The target is holo-[acyl-carrier-protein] synthase from Campylobacterales, the enzyme that attaches a phosphopantetheine arm to acyl carrier protein. The site spans several strands, an adjoining loop and helical surface rich in positive charge.

Target sequence: MVGCDIVACSRIEKIYNRHKTFFLDKFLSKKEQTYIKNSNTLAGFWAIKEAASKALGVGISKECSFFDIIISKDDKNAPYIDFSQKVIKNFNIKSSSVSMAHDGGFAIAIVTIETLSKDNLA

The starting design is a 69-residue minibinder: SYFDKPIKNIKKLLKNMGVKESDIEKLRKKMEKLVKEYDYENDPEAEEKLFKEFEKLTEEVLIKHLANN

Predicted structure:
Amino acid sequence: MVGCDIVACSRIEKIYNRHKTFFLDKFLSKKEQTYIKNSNTLAGFWAIKEAASKALGVGISKECSFFDIIISKDDKNAPYIDFSQKVIKNFNIKSSSVSMAHDGGFAIAIVTIETLSKDNLA
Amino acid sequence: SYFDKPIKNIKKLLKNMGVKESDIEKLRKKMEKLVKEYDYENDPEAEEKLFKEFEKLTEEVLIKHLANN
């Protein structure tokens, strides 16, 4: 399953400048907020969560909230995602990957999700 | 116009991702038509509205590209 999202960094910057931590608290945990160095990173995290929810086929919804999608950084400062136990179980998630880029004032994320087959009784 | 730079940047982004030049050119024309038709000088929310439309149109092009790979 594949989802993608693109967002103008300036749109996210304007929202952040108006609302500050109230905006961050709407879609990021406190730990996730520690990764935010600038509006480009913030727009990247927004794009990742939107892309992940689209890969599941439901968008940001009761089935998959912003807080059901968990962003971390690896030792090379690359983002990776995980999901809440609710979402893992409901969607049979085996693995996922994220690609994220910024170019020219836009953030793009592509998320792929591998699910367990119904026929796989291992 | 004010939107010339964002449109140029979207084109560069899609080109770097390997999107067909013909699809990029169709998108450029759609975005420029939206700018011409929208009276953005009298709407303080015009930039946000147009960028949302650019994002939607660009995502459609990108999804089509990913589906064909």

Binder helix 1 lies against target D103, G104, F106 and I108, while helix 3 runs along the target strand from C4 to A8 and meets R11, K14 and K54. All structures and outcomes here are computed by a predictive model rather than measured.

## Candidate 1: L13I

Binder L13, in helix 1, rests on target D103 and I108. Judge the L13I variant: does binding to the target drop?

Prediction: No, it climbs sharply, and L13I is carried forward. I13 also reaches target F106, and binder E59 gains a hydrogen bond to the backbone of target I6. Isoleucine's earlier branching probably fits this largely hydrophobic patch better.

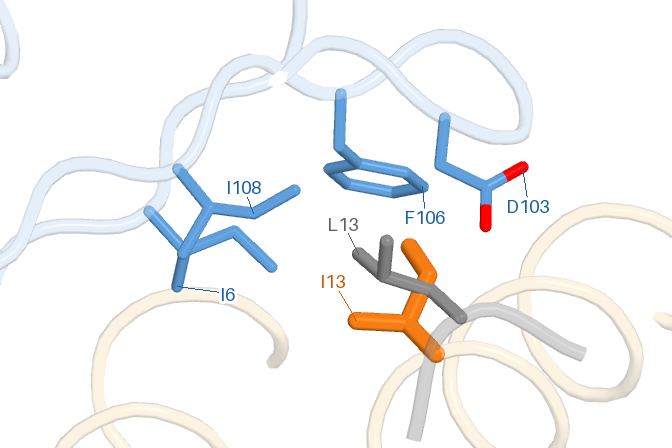
L13I, with the old side chain gray, the new one orange, and target I6, D103, F106 and I108 blue. Dashes in these pictures mark polar contacts in a single prediction; the text counts only contacts that most of the models share.

## Candidate 2: I10V/E55K/L66F

Binder I10 touches target F106, and binder L66 meets target V2 and I110. Binder E55 forms a salt bridge with target R11 and a hydrogen bond to the A8 backbone. Give me a call on I10V/E55K/L66F: keep, cut, or indifferent?

Prediction: Cut; binding worsens greatly. The binder cannot be placed reliably. Repulsion between lysine and target R11 is plausible, though no substitution is isolated.

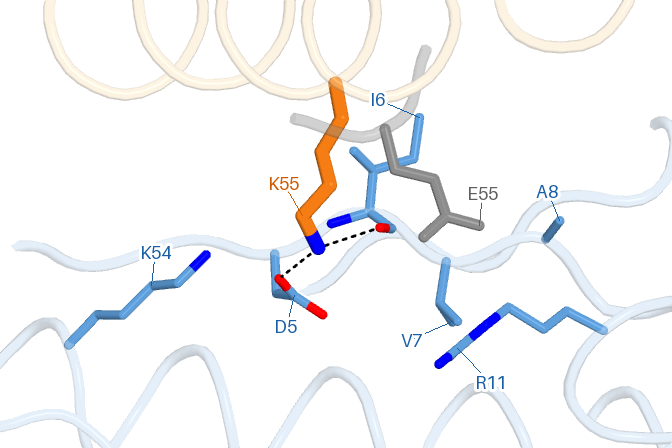
E55K with target I6, V7, A8 and R11.

## Candidate 3: K52E

Binder K52, in helix 3, lies against target R11, another positive charge. Good or bad for binding: K52E?

Prediction: Bad. E52 touches that arginine without forming a salt bridge, and binder E59 loses its hydrogen bond to target I6. That loss may outweigh any relief from repulsion.

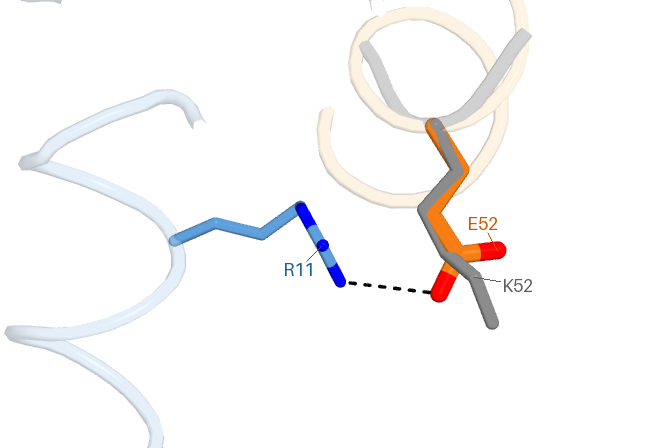
K52E beside target R11.

## Candidate 4: I10L/I13S/E48Q

Binder I10 and I13 share target F106, while binder E48 leans on target R11. Estimate whether I10L/I13S/E48Q improves, impairs, or maintains binding.

Prediction: Likely impairs. L10 still meets target F106, and Q48 adds target K14. S13 hydrogen-bonds to target D103 but gives up F106 and I108, so lost hydrophobic packing may contribute.

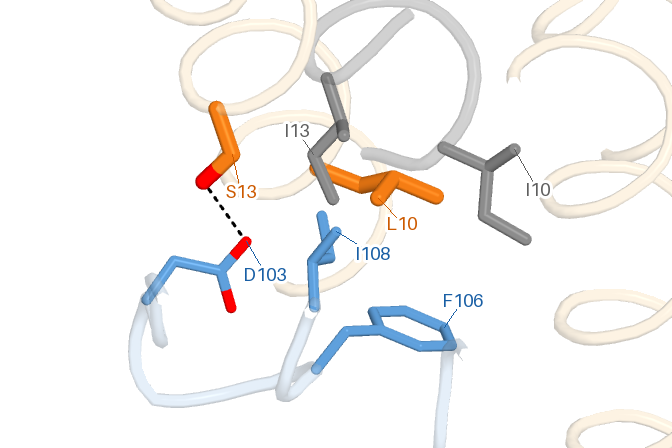
I13S and I10L with target D103, F106 and I108.

## Candidate 5: E48H

Binder E48 contacts target R11 from helix 3. Does E48H hurt binding?

Prediction: No, binding is essentially unchanged, and the substitution is not adopted. H48 finds no lasting partner and the binder sits differently, suggesting that the glutamate's contact is dispensable.

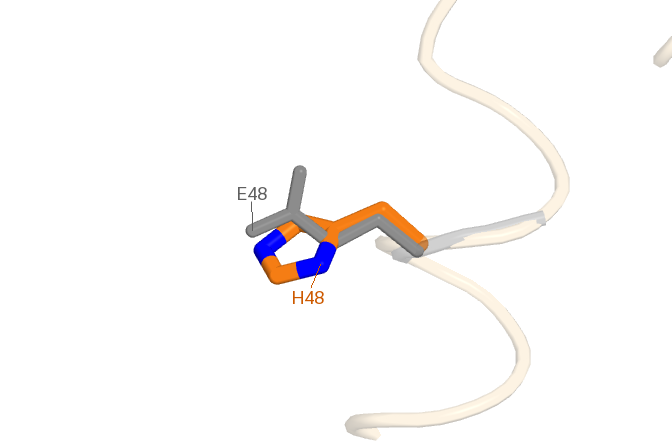
E48H, with the old binder overlaid on the new pose and no target residue near enough to draw.

## Candidate 6: N9R/I13L/M17Q

In helix 1, N9 hydrogen-bonds to the backbone of target G104, I13 covers target D103, F106 and I108, and M17 grazes target I110. Judge N9R/I13L/M17Q: does binding drop?

Prediction: Yes, steeply. R9 trades the backbone bond for a salt bridge with target D103, Q17 meets target I108, and L13 only skims its patch. Undoing L13I probably accounts for part of the loss.

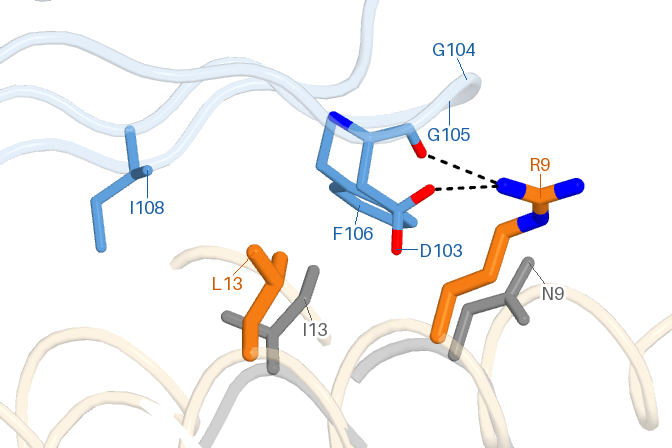
I13L and N9R with target D103, G104, F106 and I108.

## Candidate 7: E55Y

Binder E55 lies over target I6 and V7 while bonding to R11 and the A8 backbone. Your call on E55Y: keep, cut, or indifferent?

Prediction: Cut; binding is far weaker. No dependable arrangement emerges. This lone substitution shows that the position matters, presumably because bulky, neutral tyrosine cannot reproduce glutamate's polar bonds.

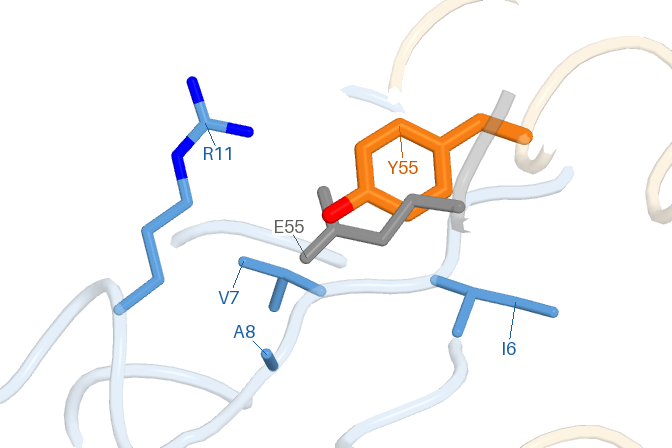
E55Y with target I6, V7, A8 and R11.

## Candidate 8: N9S/E48Q/E55D

Binder N9 bonds to target G104, while binder E48 and E55 both contact target R11. Good or bad for binding: N9S/E48Q/E55D?

Prediction: Bad. The binder shifts, leaving S9 and Q48 with only glancing contacts. D55 now bonds to target K54 and the I6 backbone, near the target's negative D5. Aspartate may be too short for the original arrangement, though the other substitutions could contribute.

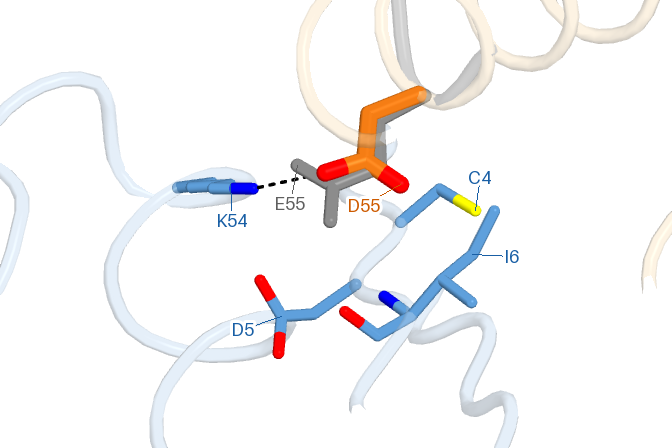
E55D with target C4, D5, I6 and K54, the old binder overlaid on the new pose.

## Candidate 9: K52E/T58G/E59T

In helix 3, K52 touches target R11 and T58 touches target I6. Binder E59 bonds to target K54 and the I6 backbone, close to the target's D5. Estimate whether K52E/T58G/E59T improves, impairs, or maintains binding.

Prediction: Likely improves, and all three are carried forward. E52 now forms a salt bridge with target R11, while G58 hardly reaches target I6. T59 keeps the backbone bond, meets target C4 and removes a negative charge beside D5. Since K52E alone fares worse, its partners probably supply the gain or let the bridge form.

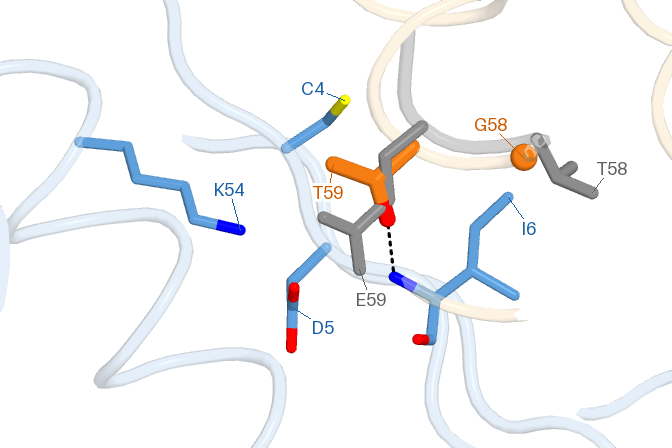
E59T and T58G with target C4, D5, I6 and K54.

## Candidate 10: I10F/I13L/E55I

Binder I10 and I13 press on target F106, and binder E55 links target A8 and R11. Does I10F/I13L/E55I hurt binding?

Prediction: Yes, severely. The binder's placement is too uncertain to read contacts. Isoleucine cannot make E55's polar bonds, and reversing L13I probably adds to the cost.

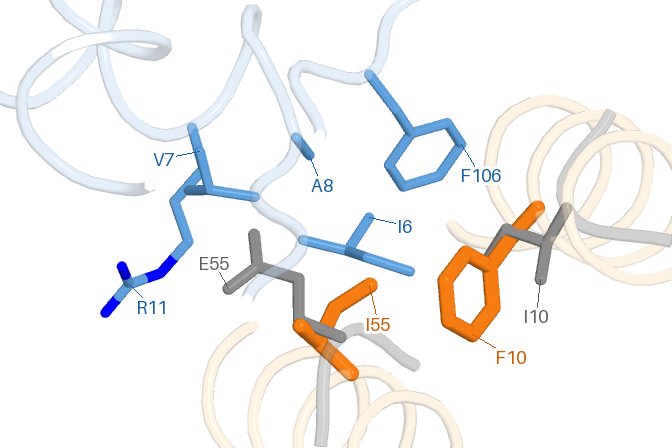
E55I and I10F with target A8, R11 and F106.

## Candidate 11: F51Y/E55K

Binder F51 and E55, a helical turn apart, both contact target A8 and R11. Judge F51Y/E55K: does binding drop?

Prediction: Yes, it drops a long way. No trustworthy complex results. Lysine facing target R11 is again suspect, so little can be concluded about the tyrosine.

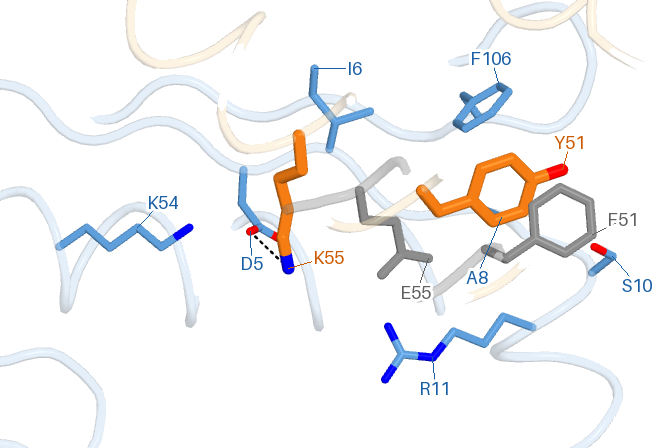
E55K and F51Y with target I6, A8, S10, R11 and F106.

## Candidate 12: N9Y

Binder N9 nestles against the target loop, hydrogen-bonding to the G104 backbone. Give me a call on N9Y: keep, cut, or indifferent?

Prediction: Cut; binding worsens greatly. Y9 lies against target G104 and F106, and binder K12 gains a salt bridge with target D103. These apparently cannot replace the lost backbone bond.

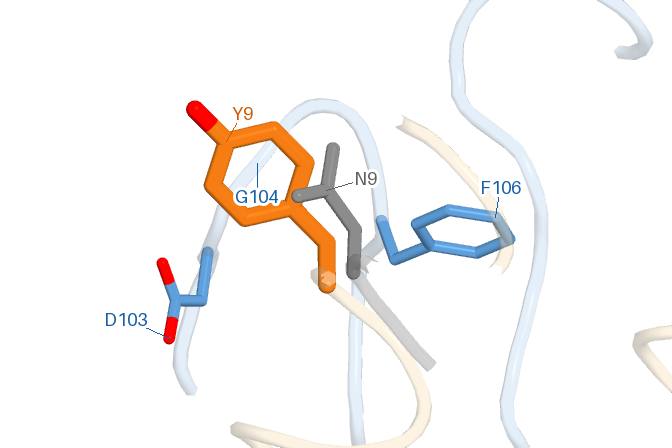
N9Y with target D103, G104 and F106.

## Candidate 13: P6T/I63Y

Binder P6 brushes target F106, and binder I63 covers target V2, G3 and C4. Good or bad for binding: P6T/I63Y?

Prediction: Neither, and the best design so far stands. T6 makes fuller contact with target F106, while Y63 retains only target V2. A gain and a loss may cancel.

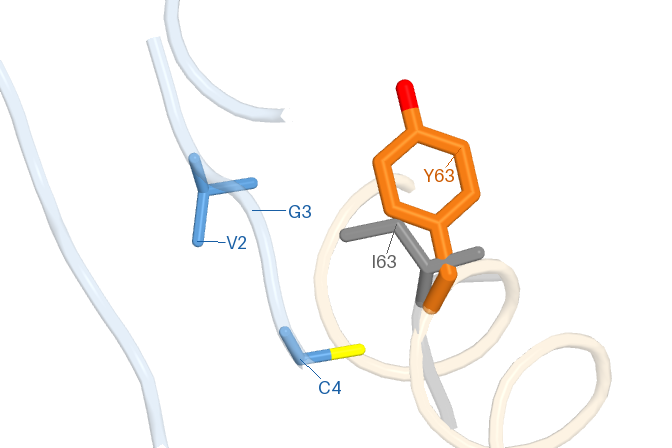
I63Y with target V2, G3 and C4.

## Candidate 14: E48Y/E52W/I63V

Binder E48 and E52 touch target R11, E52 through a salt bridge, and binder I63 spans target V2 to C4. Estimate whether E48Y/E52W/I63V improves, impairs, or maintains binding.

Prediction: Likely impairs, by a wide margin. Y48 hydrogen-bonds to target R11 and touches I15, W52 rests on that arginine, and V63 keeps only target C4. Target K14 switches its salt bridge from binder E47 to E45. Losing acids beside a positive helix may be costly, as may the thinner strand contact.

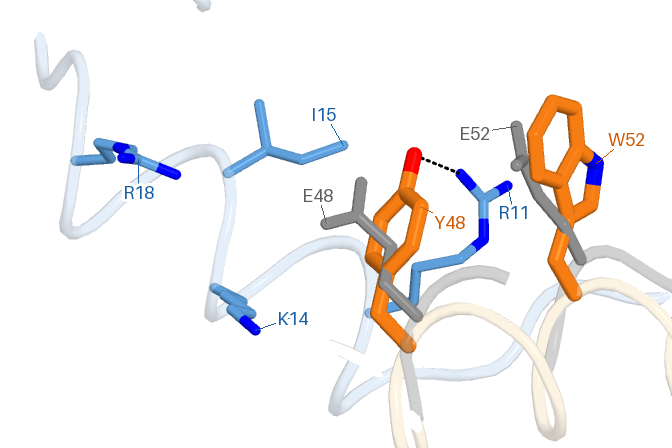
E48Y and E52W with target R11, K14, I15 and R18.

## Candidate 15: E48Q/E52D

Binder E48 and E52 both present negative charge to target R11. Does E48Q/E52D hurt binding?

Prediction: Yes, it hurts greatly. Q48 touches target R11 and K14, but D52 scarcely reaches the arginine and its salt bridge is gone. The shorter acid is a likely cause, although it is not tested alone.

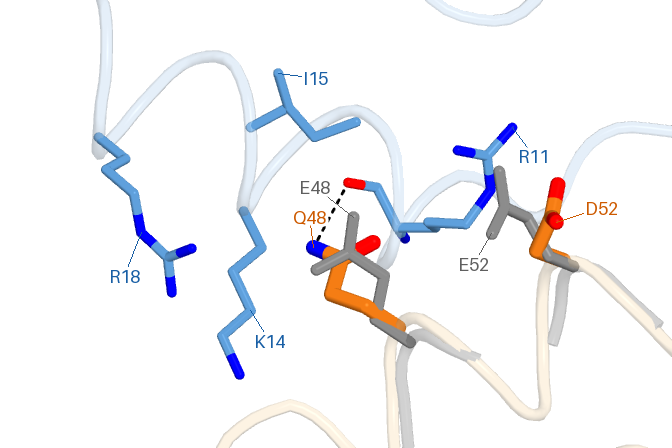
E48Q and E52D with target R11, K14, I15 and R18.

## Candidate 16: M17F/I63Q

In the best design so far, M17 sits on target I108, and I63 lies along target V2, G3 and C4. Judge M17F/I63Q: does binding drop?

Prediction: No, it climbs, and both are carried forward. F17 spans target I108 and I110, while Q63 hydrogen-bonds to the backbone of target V2 and C4. Broader hydrophobic cover, an amide suited to exposed backbone, or both could explain the gain.

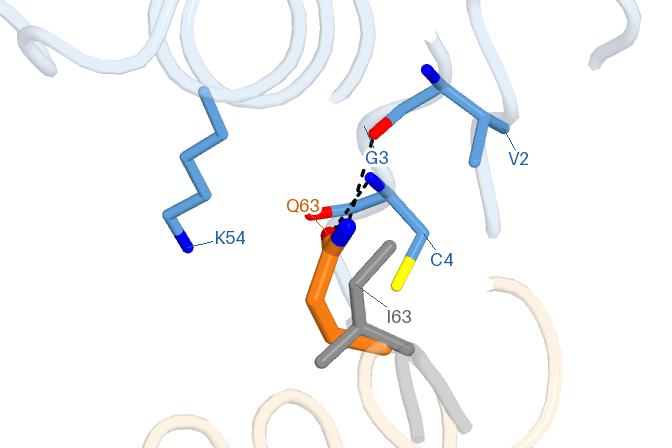
I63Q with target V2, G3, C4 and K54.

## Candidate 17: E48D/E55W

Binder E48 now forms a salt bridge with target R18, and binder E55 still bonds to target A8 and R11. Your call on E48D/E55W: keep, cut, or indifferent?

Prediction: Cut; binding falls sharply. The binder has no reliable position. As with E55Y, a large ring probably cannot stand in for glutamate, and the effect of D48 remains unknown.

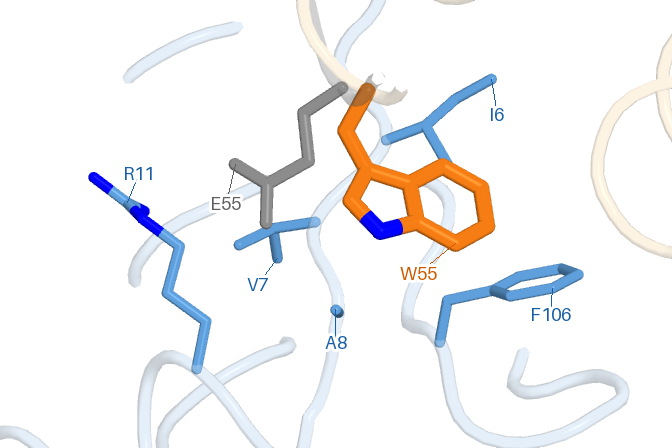
E55W with target I6, V7, A8, R11 and F106.

## Candidate 18: E48L/F54L

Binder E48 contacts target R11 and R18, whereas binder F54 has no consistent target partner. Good or bad for binding: E48L/F54L?

Prediction: Good, and both are carried forward. L48 lies against target R11 and K14, perhaps suiting their hydrocarbon stems, while binder E45 takes over the salt bridge to target R18. L54 also lacks a consistent contact but might act indirectly.

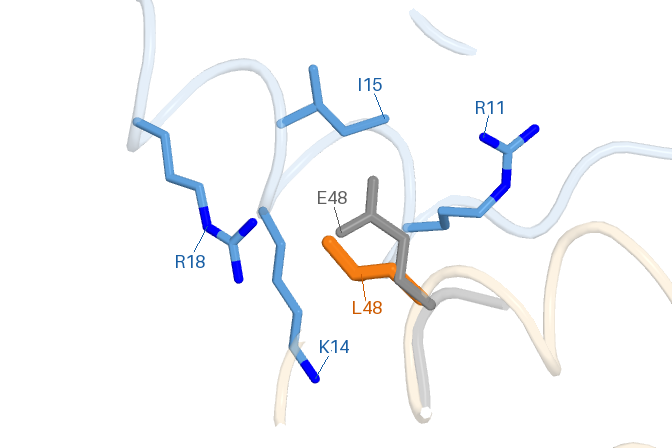
E48L with target R11, K14, I15 and R18.

## Candidate 19: K12H/N16K

Binder K12 and N16, in helix 1, only graze target D103. Estimate whether K12H/N16K improves, impairs, or maintains binding.

Prediction: Likely maintains, and neither is adopted. H12 stays marginal, while K16 forms a salt bridge with target D103. The contacts do not explain why this brings no gain.

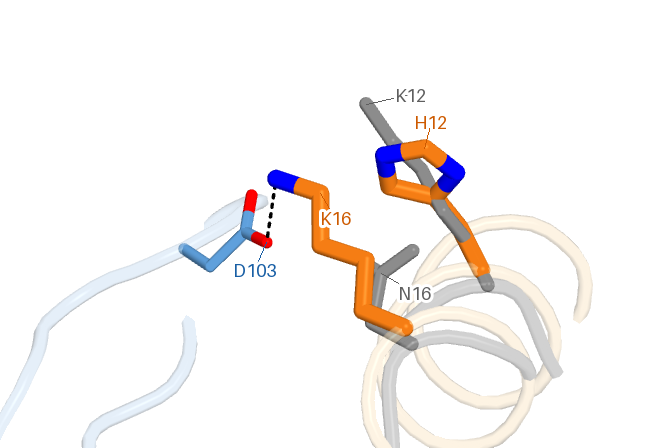
N16K and K12H beside target D103.

## What the predictions favor

The best design overall is candidate 18, which carries L13I/M17F/E48L/K52E/F54L/T58G/E59T/I63Q. Its interface is modelled confidently, and it is predicted to bind far better than the starting design.

Final sequence: SYFDKPIKNIKKILKNFGVKESDIEKLRKKMEKLVKEYDYENDPEAELKLFEELEKLGTEVLQKHLANN

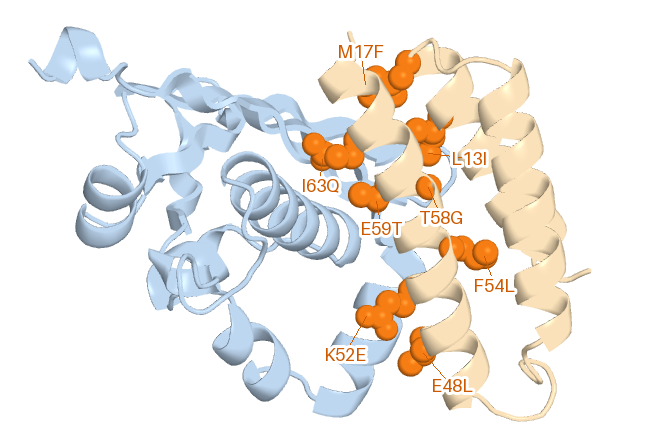
The final complex, with the target pale blue, the binder pale orange, and side chains that differ from the start as orange spheres.

On binder helix 1, the predictions favor asparagine at 9 to bond with the backbone of target G104, and isoleucine at 13 against target F106 and I108. Single substitutions support both choices. Binder I10 and F17 extend the hydrophobic cover from target F106 to I110.

On helix 3, they favor glutamate at 55, joining target R11 to the A8 backbone. Neutral polar side chains, binder T59 and Q63, bond to the backbone of the same target strand, with binder L62 and L66 packed alongside. Facing the target's positive helix, the favored binder combines hydrophobic L48 and F51 with glutamates at 45, 47 and 52. The gains involving 17, 48, 52, 59 and 63 all come in combinations, so their individual worth is uncertain.

The predictions argue against replacing binder E55 or N9, returning to leucine at 13 and, less certainly, shortening E52. They also caution against trusting charge pairing alone, since added salt bridges to target D103 accompany no predicted improvement.